The nanobody in this study covers a largely hydrophobic surface of the tubulin alpha chain from Protostomia, formed by helices, strands and neighboring loops. Models supply every structure and binding outcome here; none comes from measurement.

Target sequence: MRECISVHIGQAGVQIGNACWELYCLEHGIQPDGQMPSDKTLGGGDDSFNTFFSETGAGKHVPRAVFVDLEPTVVDEVRTGTYRRLFHPEQLITGKEDAANNYARGHYTIGKELVDVVLDRVRKLADQCTGLQGFLIFHSFGGGTGSGFTSLLMERLSVDYGKKSKLEFSIYPAPQVTATVTSNT

Starting nanobody: QVQLVESGGGSAQPGGSLRLSCAVSGSTSGVFSMGWFRQAPGKQRELVARIFIFGGFTNYADSVKGRFTISRDNGWNTVYLQSNSLKPEDSAVYYCNVIVISLRRVSLEAYWGQGTQVTVSS

This is the structural model for those sequences.
């Protein structure tokens, strides 16, 4: 079995994530609550949806994904949107936005704590995989507070999952999207 | 803009084979996946097969699994659908599809070809 874990980071990563998971659901006949009426066998077979979705004992198809942002606004839209019941709440991870004179330091401090939370959730998703292929990473490229978080996360994933492939979609406010494949083989 | 041109459609006997091709040109930066859809008269367009840039993962409709194979060239300039063991119910207009991550909208954008007819005699 070949599974893929997606990580959607920041505003751009989360917005792309919303589109990706809507596409996957539509193509596999998975409803916004995670039910798939055409799936007659729980956890059965070599179904292609298992690349992107796990199944619960109750037949819910749960995205192999984590959504994360240093502040809650964009991820809260997922929590309240059409697909709010598709995800387990632990897949939707946000930092707190504190009003502080040390804006940059607060963001980096929150970012380090948040990376540990993200890695813990990624480990739980990986433990559900029988043949994890690797990771899709969607994030904004360039300056701002999220760059340090993304770099730290990528380094930690390389340490923890060294031989697994990573494909990075780096979205920058300029008109370029960069796809990068990284593997420690 | 991505431009898609299908070829290889036509008539086949039951049990026969056809190979569909889709030439992909234009700005291909940000391609996420390529695929084939089909639409029979009076029916909704349905996915046949998709291949993702990452890892070459594929998704097939249940009705074509084991009979159809999606592939691409090394440069992602052409996507193919090898259609074996054809059945009359495979008769449809087949459309090439490319999904691109849009730089301007931060979204997925779909591009479609003109379609090519596949007819399998009953």
């Amino acid at each position: 079995m070949r599974e893929c874990i997606s990580v959607h980071i920041g505003q751009a990563g989360v917005q792309i994530g919303n589109a990706c998971w809507e596409l996957y659901c539509l193509e596999h006949g998975i409803q916004p609550d995670g039910q798939m009426p055409s799936d007659k066998t729980l956890g059965g077979g070599d179904d292609s949806f298992n690349t992107f979705f796990s199944e619960t004992g109750a037949g819910k198809h749960v995205p192999r994904a984590v959504f994360v942002d240093l502040e809650p606004t964009v991820v809260d839209e997922v929590r309240t949107g059409t697909y709010r019941r598709l995800f387990h709440p632990e897949q939707l991870i946000t930092g707190k936005e504190d009003a502080a004179n040390n804006y940059a330091r607060g963001h980096y401090t929150i970012g380090k704590e948040l990376v540990d939370v993200v890695l813990d959730r990624v480990r739980k998703l990986a433990d559900q995989c029988t043949g994890l292929q690797g990771f899709l990473i969607f994030h904004s490229f360039g300056g701002g507070t999220g760059s340090g978080f993304t770099s730290l996360l990528m380094e930690r994933l390389s340490v923890d999952y060294g031989k697994k492939s990573k494909l990075e979609f780096s979205i920058y406010p300029a008109p370029q999207v960069t796809a990068t494949v990284t593997s420690n083989t | 803009q991505v431009q898609l041109v299908e070829s290889g459609g036509g008539s086949a006997q039951p049990g026969g084979s056809l190979r569909l091709s889709c030439a992909v040109s234009g700005s291909t930066s940000g391609v996420f996946s390529m695929g084939w859809f089909r639409q029979a008269p009076g029916k909704q367009r349905e996915l046949v097969a998709r291949i993702f840039i990452f890892g070459g993962f594929t998704n097939y409709a249940d009705s074509v699994k084991g009979r159809f194979t999606i592939s691409r060239d090394n440069g992602w300039n052409t996507v193919y659908l090898q259609s074996n063991s054809l059945k009359p119910e495979d008769s449809a207009v087949y459309y090439c599809n490319v999904i691109v991550i849009s730089l301007r909208r931060v979204s997925l954008e779909a591009y479609w070809g003109q379609g090519t007819q596949v007819t399998v005699s009953s």

Numbering runs sequentially along each chain, not by an antibody scheme. Substitutions are always in the binder. Each design is compared with the baseline, the best design so far, initially the starting nanobody.

## Design 1: position 32

In CDR1, F32 rests against target C20, Y24, F138 and F169. What does F32→A do?

Prediction: The modelled interface deteriorates sharply, and the binder cannot be placed reliably. Alanine probably leaves a gap where the ring fills an aromatic pocket.

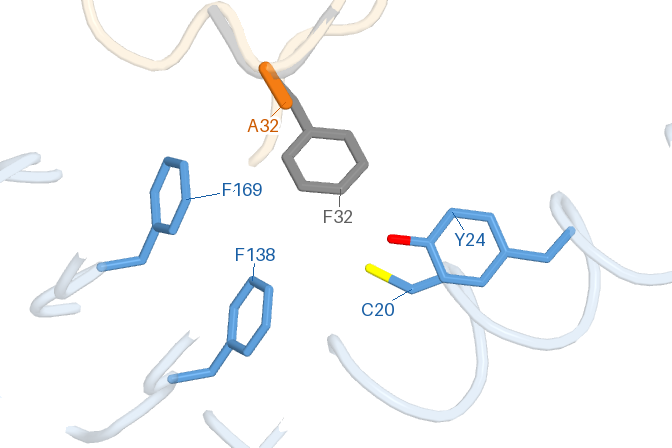
F32→A, laid onto the earlier pose, near target C20, Y24, F138 and F169, with the old side chain gray, the new one orange and target residues blue. Here and below, any dashes link polar atoms that lie close in one sampled model; the text follows the consensus of the predictions, so the two can differ.

## Design 2: position 59

N59 in CDR2 hydrogen-bonds to target S48. How does N59→A fare?

Prediction: Predicted affinity is far lower, with no dependable pose. A methyl group cannot make that bond, which may help position the loop.

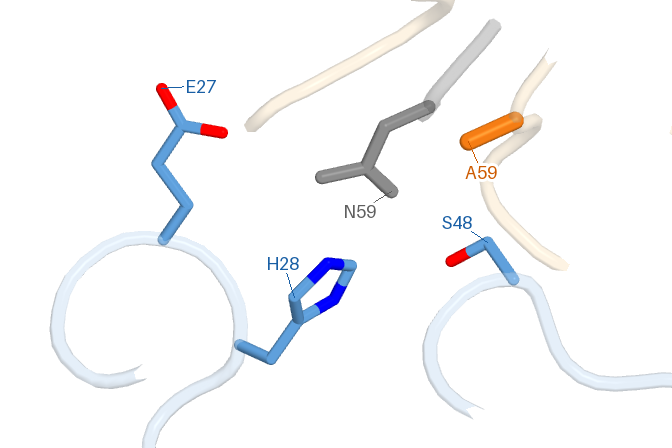
N59→A near target E27, H28 and S48.

## Design 3: positions 50, 54 and 57

In CDR2, R50 forms a salt bridge with target E27. F54 lies against target C4, G134, L136 and S165 through L167, and F57 against target R2, C4, T51 and Q133. What follows from R50→K/F54→Y/F57→W?

Prediction: The calculation strongly disfavors the set and settles on no pose. Shorter reach, an added hydroxyl or a bulkier ring could each be responsible.

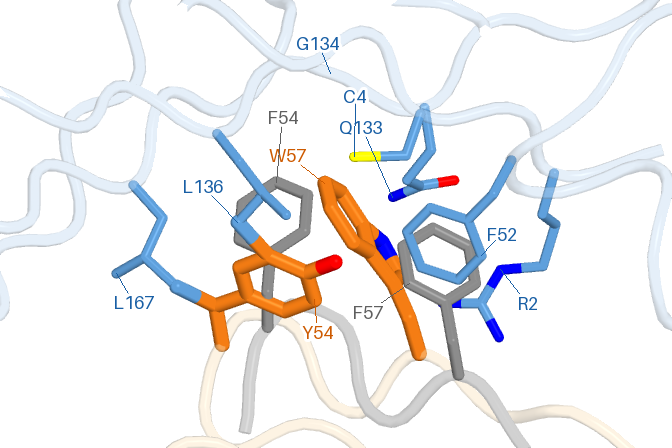
F57→W and F54→Y near target R2, C4, F52, Q133, L136 and L167.

## Design 4: position 54

F54 meets the target's strands around C4, L136 and L167. What happens with F54→T?

Prediction: The substitution is predicted to diminish binding greatly, leaving the placement uncertain. Threonine is probably too small and polar to cover this patch.

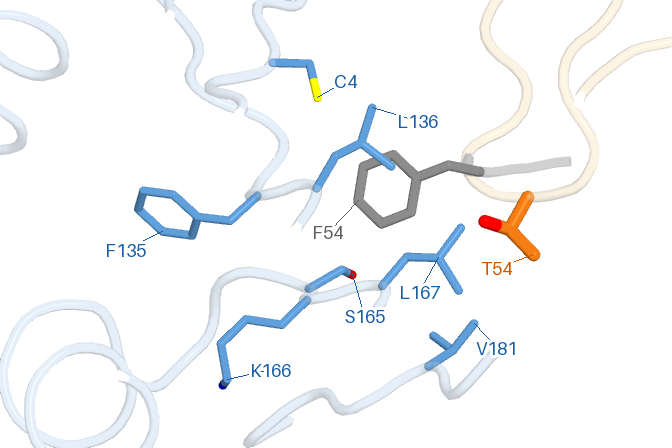
F54→T, laid onto the earlier pose, near target C4, L136, S165 and L167.

## Design 5: positions 30, 53 and 59

G30 in CDR1 grazes target V177, I53 in CDR2 grazes target L167, and N59 bonds to target S48. What about G30→I/I53→L/N59→Y?

Prediction: Predicted affinity is much lower, and no trustworthy pose emerges. Losing asparagine would fit design 2, but the other substitutions may also contribute.

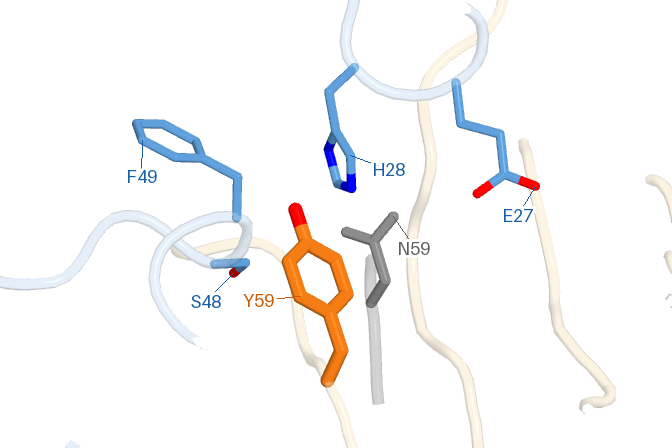
N59→Y near target E27, H28, S48 and F49.

## Design 6: position 107

S107 in CDR3 only brushes target I16. What does S107→M bring?

Prediction: The modelled interface is essentially unchanged, and the baseline stays. Methionine also just brushes target I16, so its extra length apparently finds little to grip.

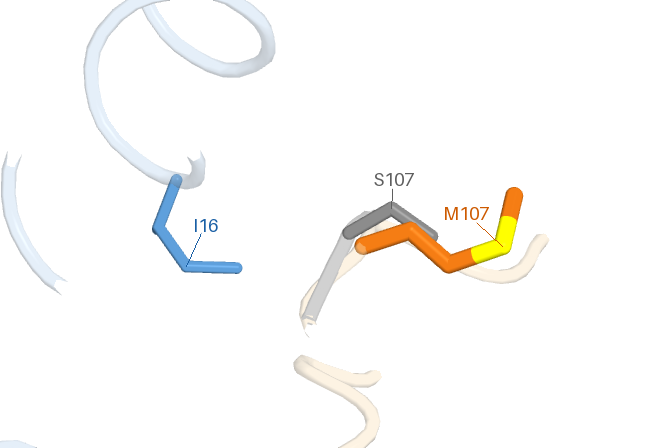
S107→M near target I16.

## Design 7: position 50

R50 lies against target E27 and pairs with its charge. How does R50→H compare?

Prediction: Histidine is heavily disfavored by the calculation, with no reliable pose. Shorter and mostly neutral, it is unlikely to reproduce the salt bridge.

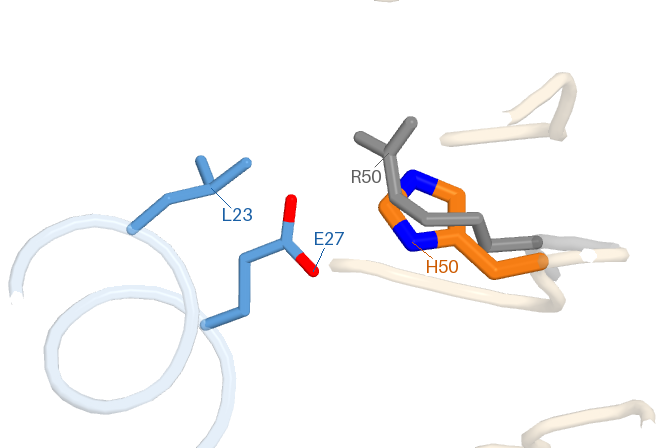
R50→H near target L23 and E27.

## Design 8: position 101

I101 in CDR3 nestles among target I16, F138, F169 and V177. What is the effect of I101→Y?

Prediction: The modelled interface deteriorates severely, and the binder's position is unresolved. Tyrosine may crowd this nonpolar pocket or bury an unpaired hydroxyl.

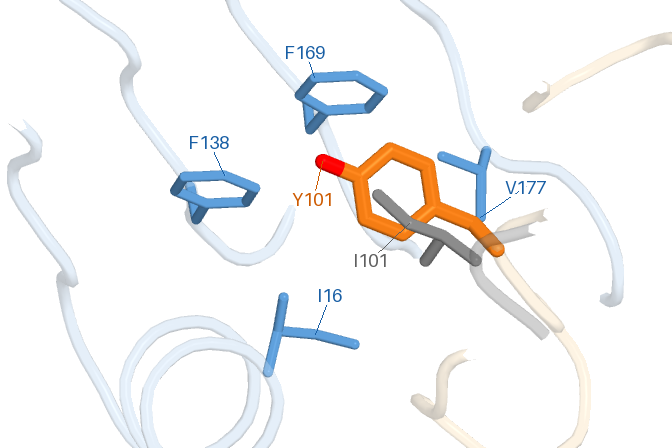
I101→Y, laid onto the earlier pose, near target I16, F138, F169 and V177.

## Design 9: positions 29, 52 and 103

S29 in CDR1 hydrogen-bonds to the backbone of target V177. Binder F52 in CDR2 contacts target Y24 and F52, while L103 in CDR3 contacts target P175, Q176 and V177. What comes of S29→F/F52→L/L103→V?

Prediction: Predicted affinity is far lower, without a credible pose. The set removes both a bonding hydroxyl and an aromatic ring, but no single cause can be assigned.

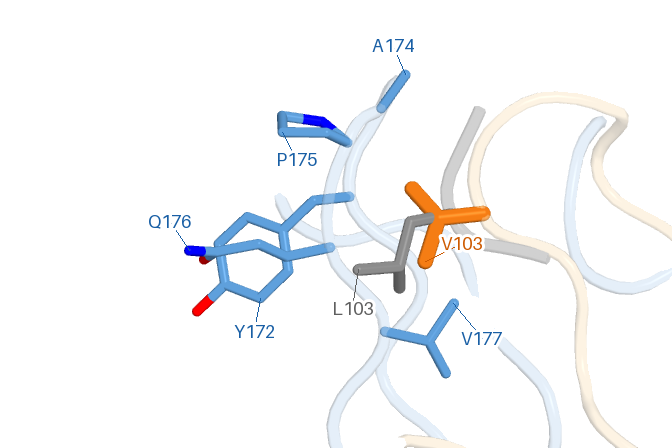
L103→V near target Y172, A174, P175, Q176 and V177.

## Design 10: position 103

L103 leans on the target loop from P175 to V177. What does L103→V do alone?

Prediction: It is predicted to boost binding and becomes the baseline. Valine keeps the loop contacts and adds target I171, perhaps because a compact side chain settles closer. Design 9's loss therefore probably involves its other substitutions.

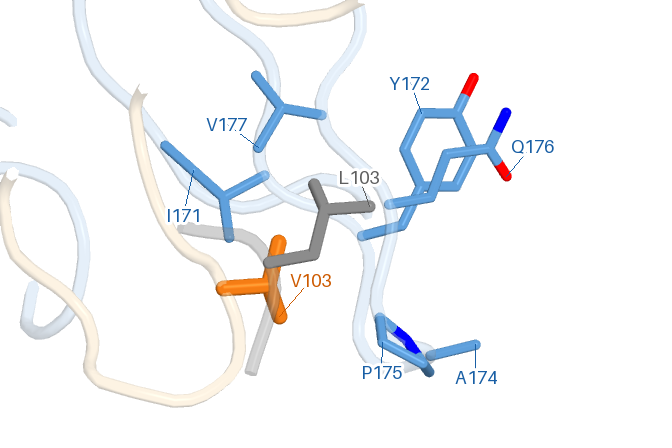
L103→V near target I171, P175, Q176 and V177.

## Design 11: position 106

V106 in CDR3 sits against target A12, Q15 and I16, on a helix. How does V106→Y fare?

Prediction: The calculation favors tyrosine, which joins V103 in the baseline. Y106 contacts target Q11, A12 and Q15, and its backbone hydrogen-bonds to that of target I16. The broad ring plausibly covers more of the helix.

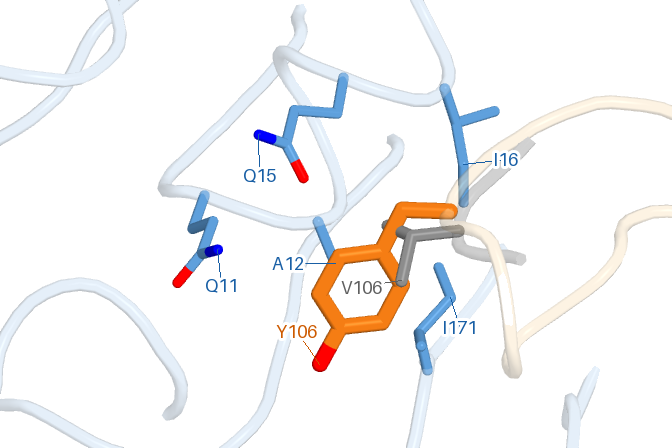
V106→Y near target Q11, A12, Q15 and I16.

## Design 12: position 54

F54 now contacts target C4, Q133 through L136, S165 and L167. What follows from F54→A?

Prediction: Predicted affinity is much lower. The binder shifts, leaving A54 skimming target L167, A179 and V181. Binder F32 loses target C20, and binder E46 approaches the like-charged target D46. The ring appears to anchor the whole pose.

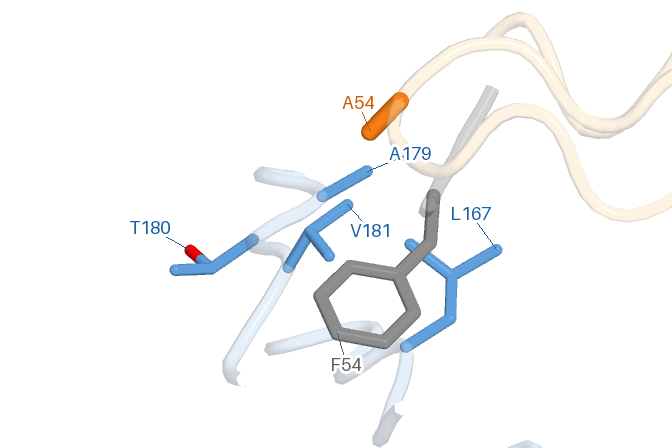
F54→A, with the old binder laid onto the new pose, near target L167, A179 and V181.

## Design 13: positions 50, 54 and 106

R50 pairs with target E27, F54 covers the strands, and Y106 lines target Q11, A12 and Q15. What happens with R50→S/F54→G/Y106→D?

Prediction: The modelled interface deteriorates drastically. In a shifted pose, S50 has no lasting contact, while G54 and D106 only graze the target. Losing F54 could suffice, though the effects are not separated.

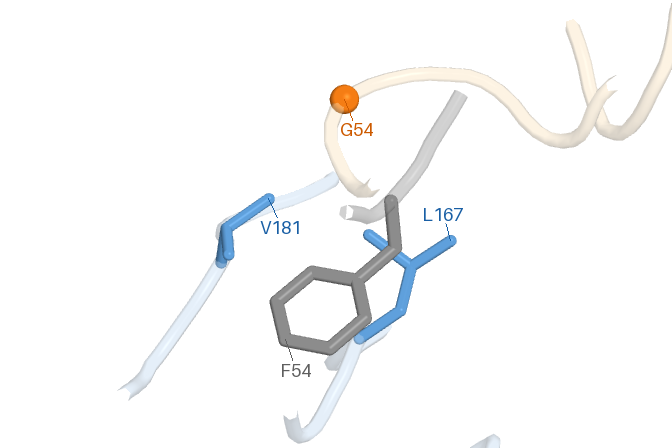
F54→G, with the old binder laid onto the new pose, near target L167 and V181.

## Design 14: position 50

The baseline still has the R50 salt bridge to target E27. What does R50→S do alone?

Prediction: It is predicted to diminish binding, plainly but not drastically. Serine hydrogen-bonds to target E27, and binder N59 gains a bond to that residue's backbone. These may partly replace the charge pair, softening the loss relative to histidine, although the baselines differ.

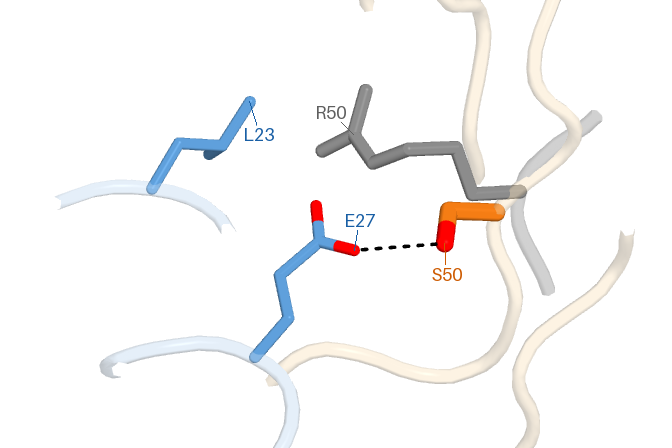
R50→S near target L23 and E27.

## Design 15: positions 52, 55 and 57

In CDR2, binder F52 contacts target Y24 and F52, G55 skims target R2 and Q133, and F57 meets target R2, C4, T51 and Q133. What about F52→Y/G55→L/F57→V?

Prediction: The modelled interface improves, and all three enter the baseline. Y52 keeps the aromatic partners, L55 contacts target Q133 and G134, and V57 contacts target T51 and F52. Binder F54 trades target G134, F135 and S165 for F52 and F169. Redistributing bulk may seat the loop better, but no substitution earns individual credit.

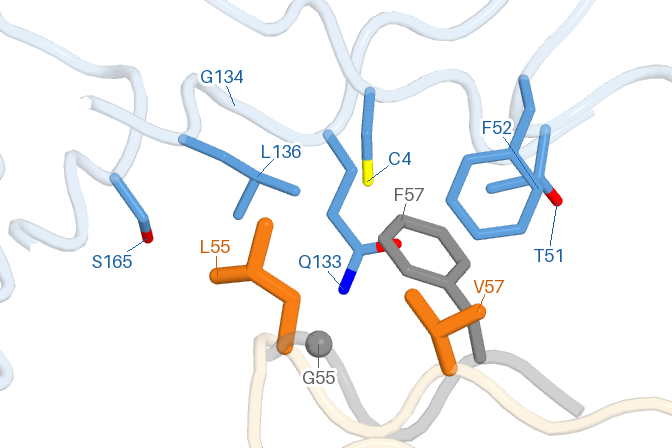
F57→V and G55→L near target C4, T51, F52, Q133 and G134.

## Design 16: position 53

I53 now rests against target F169. How does I53→R compare?

Prediction: Predicted affinity is lower. Arginine reaches target L167 as well as F169, but binder F54 loses target F52 and F169. A charge in these nonpolar surroundings is probably costly and may displace the neighboring ring.

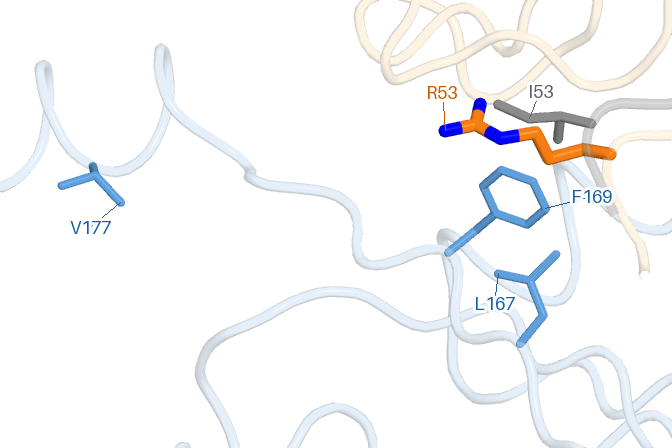
I53→R near target L167, F169 and V177.

## Design 17: position 31

V31 in CDR1 has no persistent target contact. What does V31→I change?

Prediction: The calculation is about indifferent, so V31 stays. Isoleucine makes no persistent contact either, which likely explains the result.

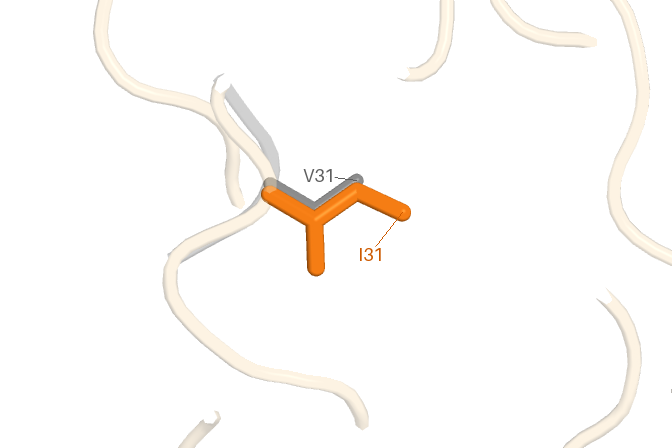
V31→I, with no target residue close enough to be drawn.

## What the target wants

Design 15 is the overall best, carrying F52→Y/G55→L/F57→V/L103→V/V106→Y. Its interface is confidently modelled, and its predicted affinity is far higher than the starting nanobody's.

Final sequence: QVQLVESGGGSAQPGGSLRLSCAVSGSTSGVFSMGWFRQAPGKQRELVARIYIFLGVTNYADSVKGRFTISRDNGWNTVYLQSNSLKPEDSAVYYCNVIVISVRRYSLEAYWGQGTQVTVSS

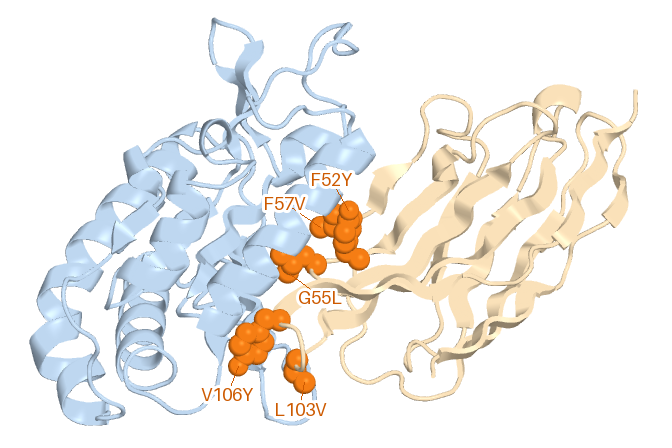
The final complex, with the target pale blue, the binder pale orange and side chains that differ from the start as orange spheres.

The predictions favor a hydrophobic core around target F169, with phenylalanine at binder positions 32 and 54 and isoleucine at 53 and 101. At the polar edge, they favor R50 paired with target E27 and N59 bonded to target S48. In CDR3, compact V103 suits target I171 and P175, and broad Y106 suits the helix around target A12. Y52, L55 and V57 are supported only as a set.

The predictions argue against shrinking binder F32 or F54, placing tyrosine at 101 or arginine at 53, and giving up the salt bridge at 50 or the hydrogen bond at 59. The larger side chains tried at 31 and 107 offer no computed benefit.